The target is a PLAT domain-containing protein from Euteleostomi: VLVPVKYEVIVVTGSQKGSGTDANVHITIFGVNGDSGKRRLKQKFRNLFERGSTDRFYLEILELGELKKVWIEHDSSGISPGWLVERVEITNSATGITTNFPCGKWLDKNKGDQLTWRELFPRS

The starting binder is a nanobody, numbered sequentially along its chain: QVQLVESGGGLVQPGGSLRLSCAASGFDISKYEMNWVRQPPGKGLEWVSGISFFGDRTTYADSVEGRFTIIRDNDKKMVYLQMTSLKTEDTAVYYCARYVIKDNENDLDHEGQGTQVTVSS

A model of the two together, with the target as the first chain:
């Protein structure tokens, strides 16, 4: 039986000039027991994904078990869509277990490998 | 049945201190990140501070960092906002709020009447 769990998702945006994004951001979280589906990372009352920011979200997801990877992505919308993602941290609120997903790469169709998504893997 | 009751506001001089309280009932406070938001006169709501389920992570708006401290006591079903070095721009109605998830969107759910903080000489 799968039981919904609150997962805390922390996203750290790089501090270089232009690192923040105005685009719509989504995450998909994969664990040994399944995946979250594509989830919007949005909050009312706050400006999100600003240069140098740390943004915290909660998602209700059926228990995923040990986390395997995440997809982090944006839709290149808005005026300044390019985004430098330093890392993602995900904590299972029921177990207290935190999994770190380093990135350090641009999600920008005009930079580097030109991808607006990243597949990120845990660091031990 | 969910209730959030704010108290502890008042009139205070610049540089002063106040401690706001939020009494929660009708839900299990330990399962929610709790937050403070405020509404300055004639303006919309702005987020002030948040505290994780266990109290181990706190966040603050830039305008209050270093001056305000959010505290929770899950056993007493209370959330507090300790405010120091108050400024006239801190004048607002302060509300306690639950961090909720609606249709894949994170939102702040405030149901109380709030407590007025007025910082004036």
């Amino acid at each position: 039986v799968l039981v919904p769990v609150k997962y805390e998702v922390i996203v750290v945006t790089g501090s270089q000039k232009g690192s923040g994004t105005d685009a719509n951001v989504h995450i998909t979280i994969f664990g040994v027991n399944g995946d979250s589906g594509k989830r919007r990372l949005k909050q009312k009352f706050r400006n999100l994904f600003e240069r140098g920011s740390t943004d915290r979200f909660y998602l209700e997801i059926l228990e995923l078990g040990e986390l395997k990877k995440v997809w982090i992505e944006h839709d290149s919308s808005g005026i300044s869509p390019g985004w430098l993602v330093e890392r993602v941290e995900i904590t299972n609120s029921a177990t207290g277990i935190t999994t770190n997903f380093p990135c350090g790469k641009w999600l920008d169709k005009n930079k580097g490998d030109q991808l607006t998504w990243r597949e990120l893997f845990p660091r031990s | 049945q969910v209730q959030l009751v704010e108290s502890g506001g008042g009139l205070v001089q610049p540089g002063g201190s106040l401690r706001l309280s939020c009494a929660a009932s009708g839900f299990d406070i330990s399962k929610y990140e709790m937050n403070w938001v405020r509404q300055p006169p004639g303006k919309g709501l702005e987020w002030v501070s948040g505290i994780s389920f266990f109290g181990d992570r706190t966040t603050y708006a830039d305008s209050v960092e270093g001056r305000f401290t959010i505290i929770r006591d899950n056993d007493k079903k209370m959330v507090y906002l300790q405010m120091t070095s108050l400024k006239t721009e801190d004048t607002a109605v302060y509300y306690c709020a639950r961090y909720v998830i609606k249709d894949n969107e994170n939102d702040l759910d405030h149901e109380g009447q709030g407590t007025q903080v007025t910082v004036s000489s």

All structures and outcomes here are computed predictions, and none has been confirmed by experiment.

Q: What do the binder mutations p.Ser52Tyr, p.Asn106Thr and p.Asp107Gly do to the starting design?

A: They are predicted to impair binding. They add a ring, introduce a branched side chain and remove a charge, but neither design is placed reliably on the target, so contacts cannot explain the result. The starting design remains the reference, meaning the best design so far, on which each mutant is built.

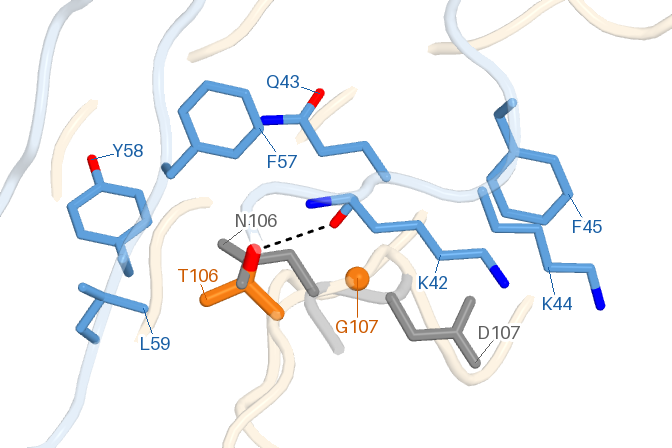
Binder p.Asn106Thr and p.Asp107Gly near target Lys42 to Phe45, with old side chains gray, new ones orange and target residues blue. Only one of the repeated predictions is pictured each time, with dashes for its possible hydrogen bonds; the text goes by what most predictions agree on, which may be fewer bonds.

Q: How does the binder fare with p.Glu33Met and p.Asn106Val?

A: Predicted affinity decreases. Two polar side chains become hydrophobic, the binder's position remains uncertain, and both mutations are dropped.

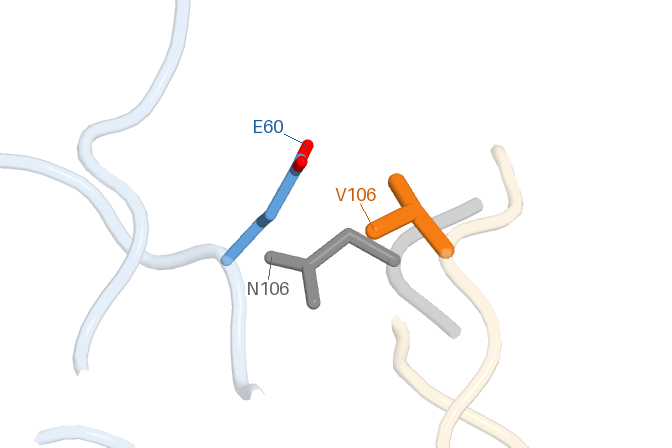
Binder p.Asn106Val near target Glu60, with the old binder laid onto the new pose.

Q: What about p.Thr59Ser, p.Asp107Gln and p.Leu108Phe?

A: The modelled interface deteriorates. The binder loses a methyl group and a negative charge and gains an aromatic ring, still without a dependable pose to interpret. The reference stays.

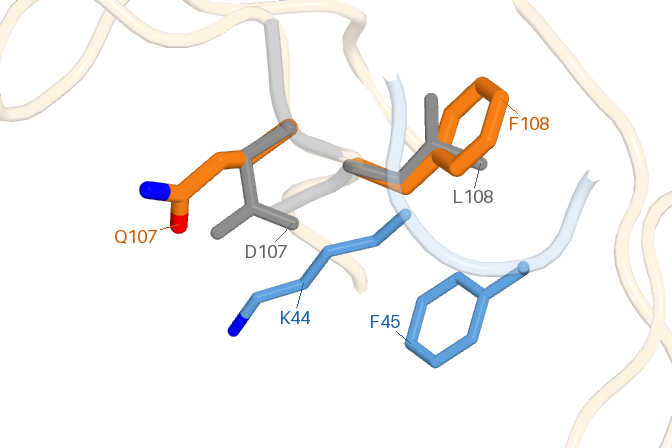
Binder p.Leu108Phe and p.Asp107Gln beside target Lys44 and Phe45.

Q: What follows from p.Ser52Asn, p.Thr59Ile and p.Leu108Val?

A: This set is also predicted to impair binding. It changes size and polarity while preserving charge, but the docking is too uncertain to suggest a cause. None of it is kept.

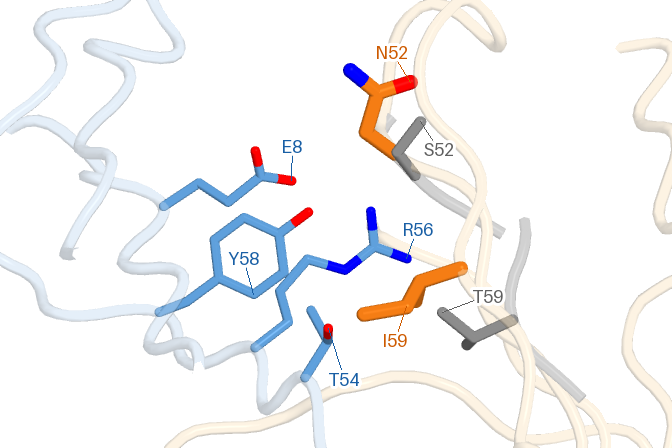
Binder p.Thr59Ile and p.Ser52Asn with target Glu8, Thr54, Arg56 and Tyr58.

Q: What does p.Gly55His do on its own?

A: Predicted affinity increases, and this mutant becomes the reference. The binder now takes a well-defined position, although its His55 makes no consistent contact with the target. The effect may be indirect: glycine allows unusual backbone freedom, and replacing it could steady the loop that presents binder Ser52, Phe53, Phe54 and Arg57.

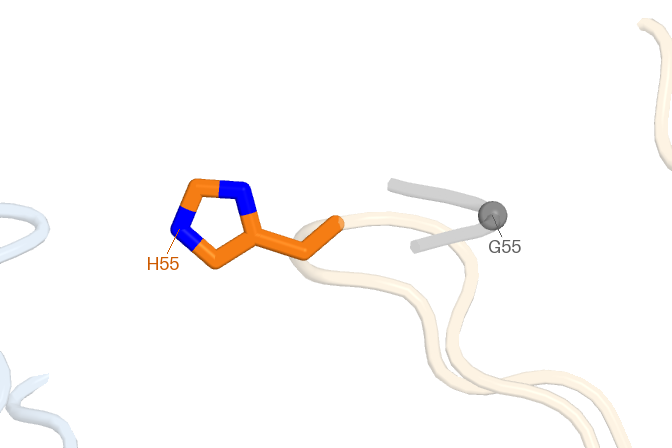
Binder p.Gly55His, with the old binder laid onto the new pose and no target residue close enough to draw.

Q: With His55 in place, what is the effect of p.Phe53Ser?

A: Predicted affinity is about the same. Binder Phe53 rests against target Lys6, Tyr58 and Ser93, whereas serine only grazes target Glu8 and Tyr58. The ring seems dispensable despite its contacts, but removing it brings no gain, so the reference keeps it.

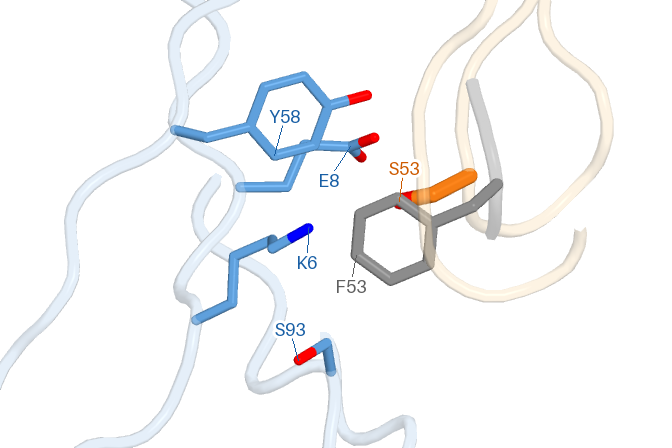
Binder p.Phe53Ser among target Lys6, Glu8, Tyr58 and Ser93.

Q: What happens with p.Ile101Arg and p.Asn106Leu?

A: The modelled interface deteriorates sharply. In the reference, binder Ile101 lies against target Tyr58 and Glu60, and binder Asn106 hydrogen-bonds to the backbone of that tyrosine. The mutant has no reliable pose and is discarded. Leucine's side chain cannot make that bond, and arginine may fit poorly even beside an acid, but the two effects cannot be separated.

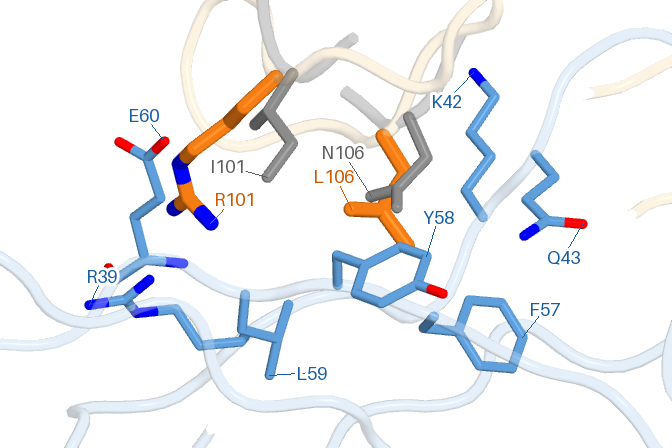
Binder p.Asn106Leu and p.Ile101Arg near target Lys42, Gln43, Phe57, Tyr58 and Glu60.

Q: What if p.Ser52Phe accompanies p.Phe53Ser?

A: Predicted affinity decreases greatly, and the reference stands. Binder Ser52 sits against target Arg56, with binder Phe53 against target Tyr58, but the mutant no longer docks convincingly. Since p.Phe53Ser alone is roughly neutral, suspicion falls on p.Ser52Phe, at least in this pairing. A phenyl ring probably needs more room than the site offers.

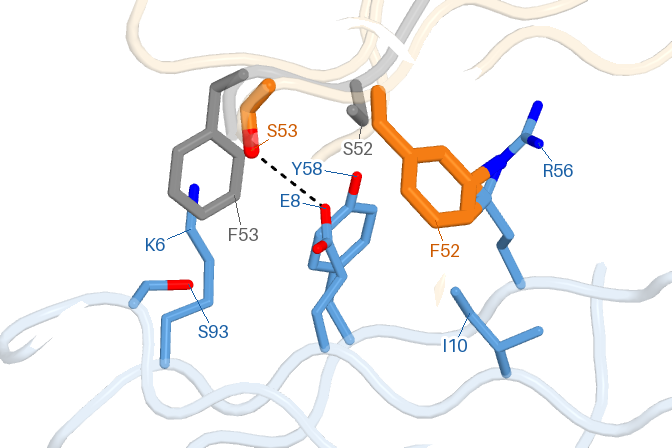
Binder p.Ser52Phe and p.Phe53Ser with target Lys6, Glu8, Arg56 and Tyr58.

Q: How do p.Ser52Val, p.Arg57Thr and p.Leu108Lys compare with the reference?

A: They are predicted to impair binding severely and are not kept. They disturb binder Ser52 against target Arg56, the salt bridge from binder Arg57 to target Glu89, and binder Leu108 against target Phe45, leaving no trustworthy pose. Threonine cannot form a salt bridge, and lysine puts a charge at a hydrophobic contact, so several causes are plausible.

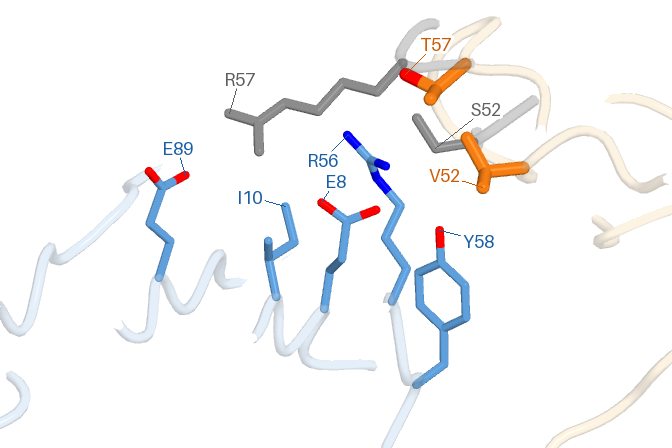
Binder p.Arg57Thr and p.Ser52Val near target Glu8, Ile10, Arg56, Tyr58 and Glu89.

Q: What comes of p.Ile101Leu?

A: The modelled interface is essentially as good as before. Like isoleucine, leucine nestles against target Tyr58 and Glu60, and it also reaches target Leu59. The site appears to accept either aliphatic shape, and the reference retains Ile101.

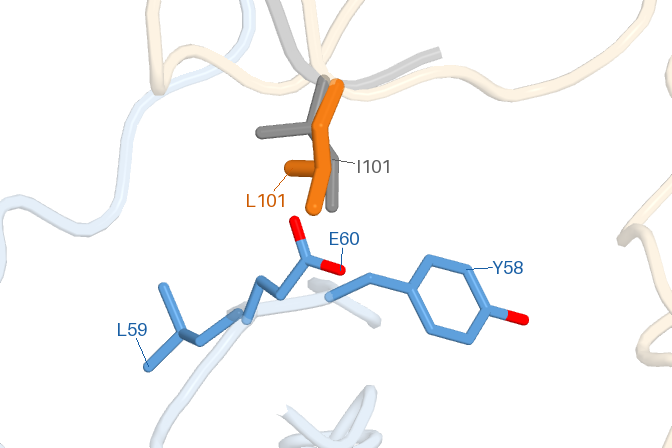
Binder p.Ile101Leu beside target Tyr58, Leu59 and Glu60.

Q: What do p.Ser52Glu, p.His55Gly and p.Asn104Gly do together?

A: Predicted affinity decreases, so the reference holds. Binder His55 has no lasting target contact and binder Asn104 only brushes target Arg39, yet the pose becomes uncertain. Restoring Gly55 undoes the earlier gain and may be explanation enough. Glutamate at binder position 52 could in principle pair with target Arg56, which the serine touches, but it does not rescue this mutant.

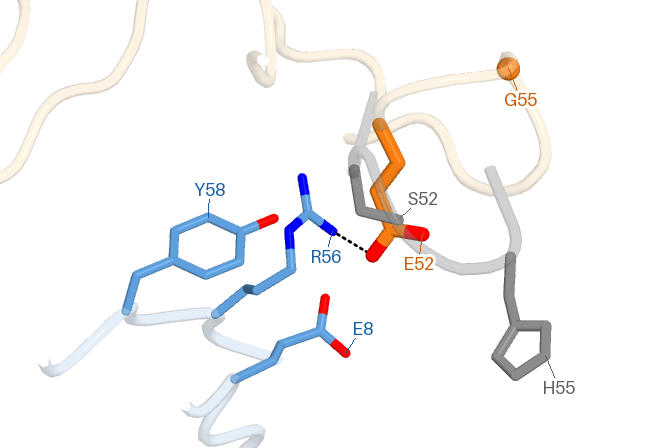
Binder p.Ser52Glu and p.His55Gly with target Glu8, Arg56 and Tyr58.

Q: Where do p.Arg57Val and p.Asn106Trp lead?

A: Predicted affinity is little changed, and neither is adopted. Binder Val57 leans on target Arg56, giving up arginine's salt bridge to target Glu89. Binder Trp106 keeps the hydrogen bond to the target's Tyr58 backbone, lies against target Gln43, Phe57 and Tyr58, and pairs backbone to backbone with target Lys42 and Lys44.

Elsewhere, binder Leu45 meets target Phe45, and binder Tyr99 bonds to the target's Lys44 backbone. However, binder Glu33 loses its bonds to target Arg56 and Tyr58, and binder Ser52 leaves that arginine. The gains and losses seem to cancel.

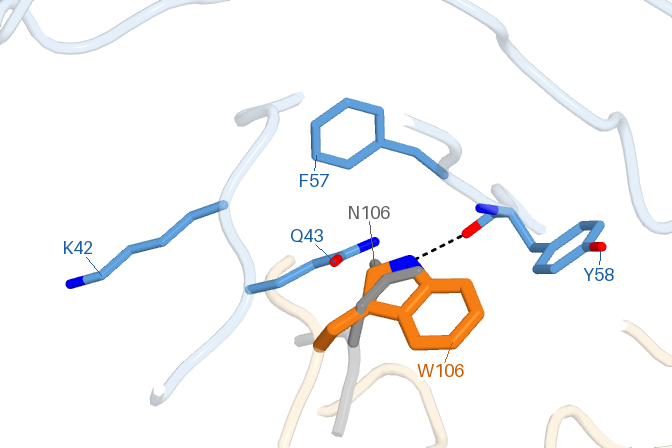
Binder p.Asn106Trp among target Lys42, Gln43, Phe57 and Tyr58.

Q: What is the result of p.Lys31Asp with p.Tyr32Glu?

A: The pair is predicted to impair binding and is set aside. Binder Lys31 makes a backbone hydrogen bond to target Lys6, which binder Tyr32 merely skims. Two acids might seem suited to that lysine, but both hardly reach it. Binder Tyr99 also loses its contact with target Phe45. New contacts from binder Leu45 and Trp47 to that ring's residue, and from binder Ser52 to target Glu8, apparently do not compensate.

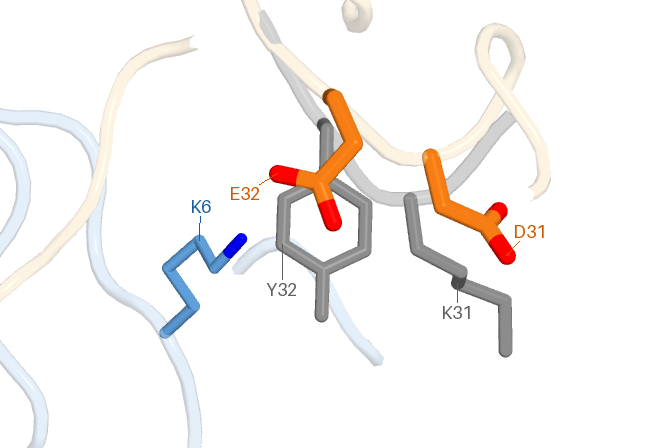
Binder p.Lys31Asp and p.Tyr32Glu beside target Lys6.

Q: How does the binder respond to p.Glu33Trp and p.Asp107Glu?

A: Predicted affinity decreases steeply. Binder Glu33 forms a salt bridge with target Arg56 and a hydrogen bond with target Tyr58, while binder Asp107 rests on target Lys44. The mutant cannot be placed with confidence and is dropped. Swapping a paired acid for a bulky indole looks more disruptive than lengthening an acid, though neither mutation is tested alone.

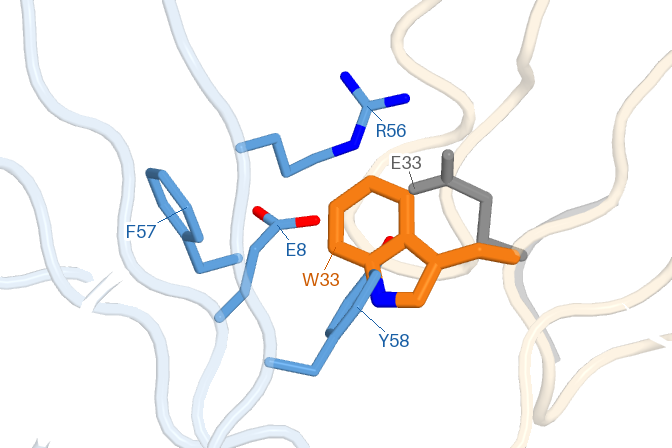
Binder p.Glu33Trp near target Glu8, Arg56, Phe57 and Tyr58, with the mutant laid onto the earlier design's pose.

Q: What about p.Lys31Asp, p.Phe54Leu and p.Asn104Gly?

A: The modelled interface improves, and all three enter the reference. Binder Phe54 touches target Thr91 and Gly96, whereas leucine settles against target Glu8, Thr91 and Ser93. Binder Asp31 preserves the backbone hydrogen bond to target Lys6, and binder Gly104 gives up only a faint contact with target Arg39. Leucine may fit this surface better, but the credit belongs to the set.

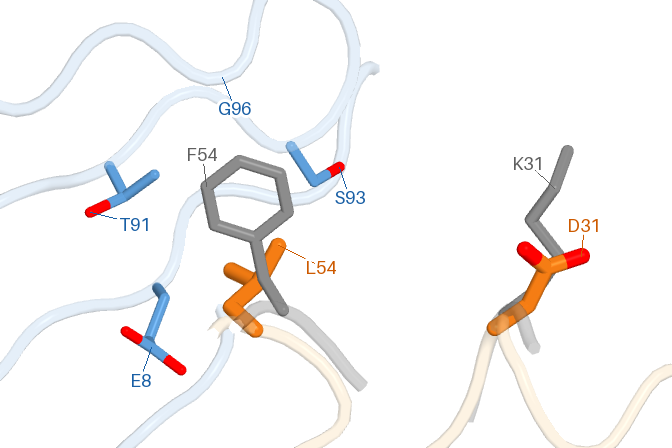
Binder p.Phe54Leu and p.Lys31Asp with target Glu8, Thr91, Ser93 and Gly96.

Q: What happens with p.Ile29Phe and p.Asn106Asp?

A: They are predicted to improve binding greatly, and this mutant becomes the reference. Neither residue at binder position 29 has a stable target contact. Binder Asn106 lies on target Phe57 and bonds to the target's Tyr58 backbone, while Asp106 instead pairs its backbone with that of target Lys42 and Lys44.

Binder Ser52 gains hydrogen bonds to target Glu8 and Tyr58, and binder Arg57 gains a salt bridge to the same glutamate. Binder Tyr99 loses its bond to the target's Arg56 backbone, and binder Ile101 leaves target Leu59. An acid may suit the target's lysine-rich loop, and Phe29 may reshape the binder from within, but their shares are unknown.

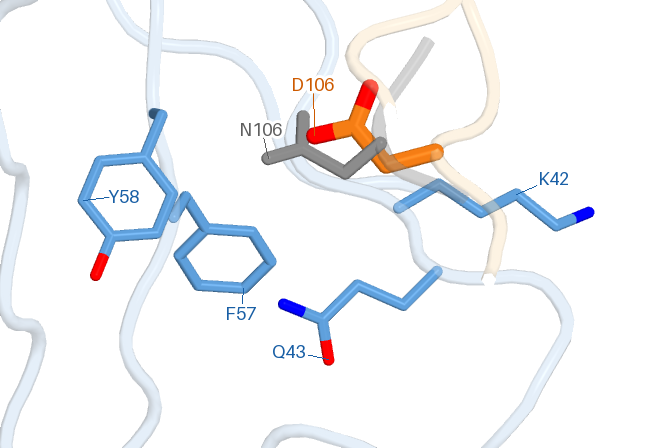
Binder p.Asn106Asp among target Lys42, Gln43, Phe57 and Tyr58.

Q: What do p.Asp31Gln, p.Ser52Lys and p.Leu108Val bring?

A: The modelled interface deteriorates severely, and the reference is retained. There, binder Asp31 bonds through its backbone to target Lys6, binder Ser52 bonds to target Glu8 and Tyr58, and binder Leu108 touches target Phe45. The mutant has no settled pose. A long, positive lysine may be unwelcome beside target Arg56, and valine may fall short of the phenylalanine, although neither cause is isolated.

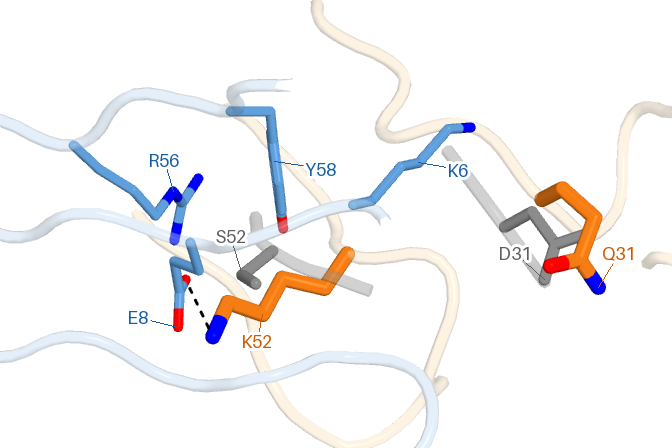
Binder p.Ser52Lys and p.Asp31Gln near target Lys6, Glu8, Arg56 and Tyr58.

The best design overall carries p.Ile29Phe, p.Lys31Asp, p.Phe54Leu, p.Gly55His, p.Asn104Gly and p.Asn106Asp. Its interface is confidently modelled, and its predicted affinity is far above that of the starting design.

Its sequence is: QVQLVESGGGLVQPGGSLRLSCAASGFDFSDYEMNWVRQPPGKGLEWVSGISFLHDRTTYADSVEGRFTIIRDNDKKMVYLQMTSLKTEDTAVYYCARYVIKDGEDDLDHEGQGTQVTVSS

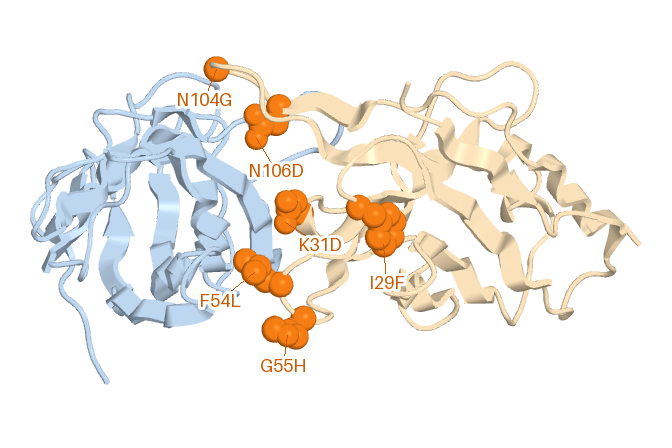
The whole final complex, with the target pale blue, the binder pale orange and side chains that differ from the start as orange spheres.

Against the target's strands, the predictions favor a polar center: binder Glu33 to pair with target Arg56 and Tyr58, a small Ser52 to hydrogen-bond with target Glu8 and Tyr58, and Arg57 to bridge target Glu8 and Glu89. Around it they favor hydrophobic packing, with binder Leu54 near target Thr91 and isoleucine or leucine at binder position 101 against target Tyr58. The ring of binder Phe53 appears optional, and binder Arg57 can give way to valine when Trp106 accompanies it.

At the target loop from Lys42 to Arg46, they favor binder Asp106 for backbone pairing, the binder acids Glu105 and Asp107 beside the lysines, and binder Trp47, Tyr99 and Leu108 around target Phe45. They also prefer histidine to glycine at binder position 55, even without a direct contact.

The predictions argue most consistently against enlarging binder Ser52, and also against replacing binder Glu33, Asp107 or Leu108 or putting arginine at binder position 101. Each of these cautions rests on mutants that carry several mutations at once.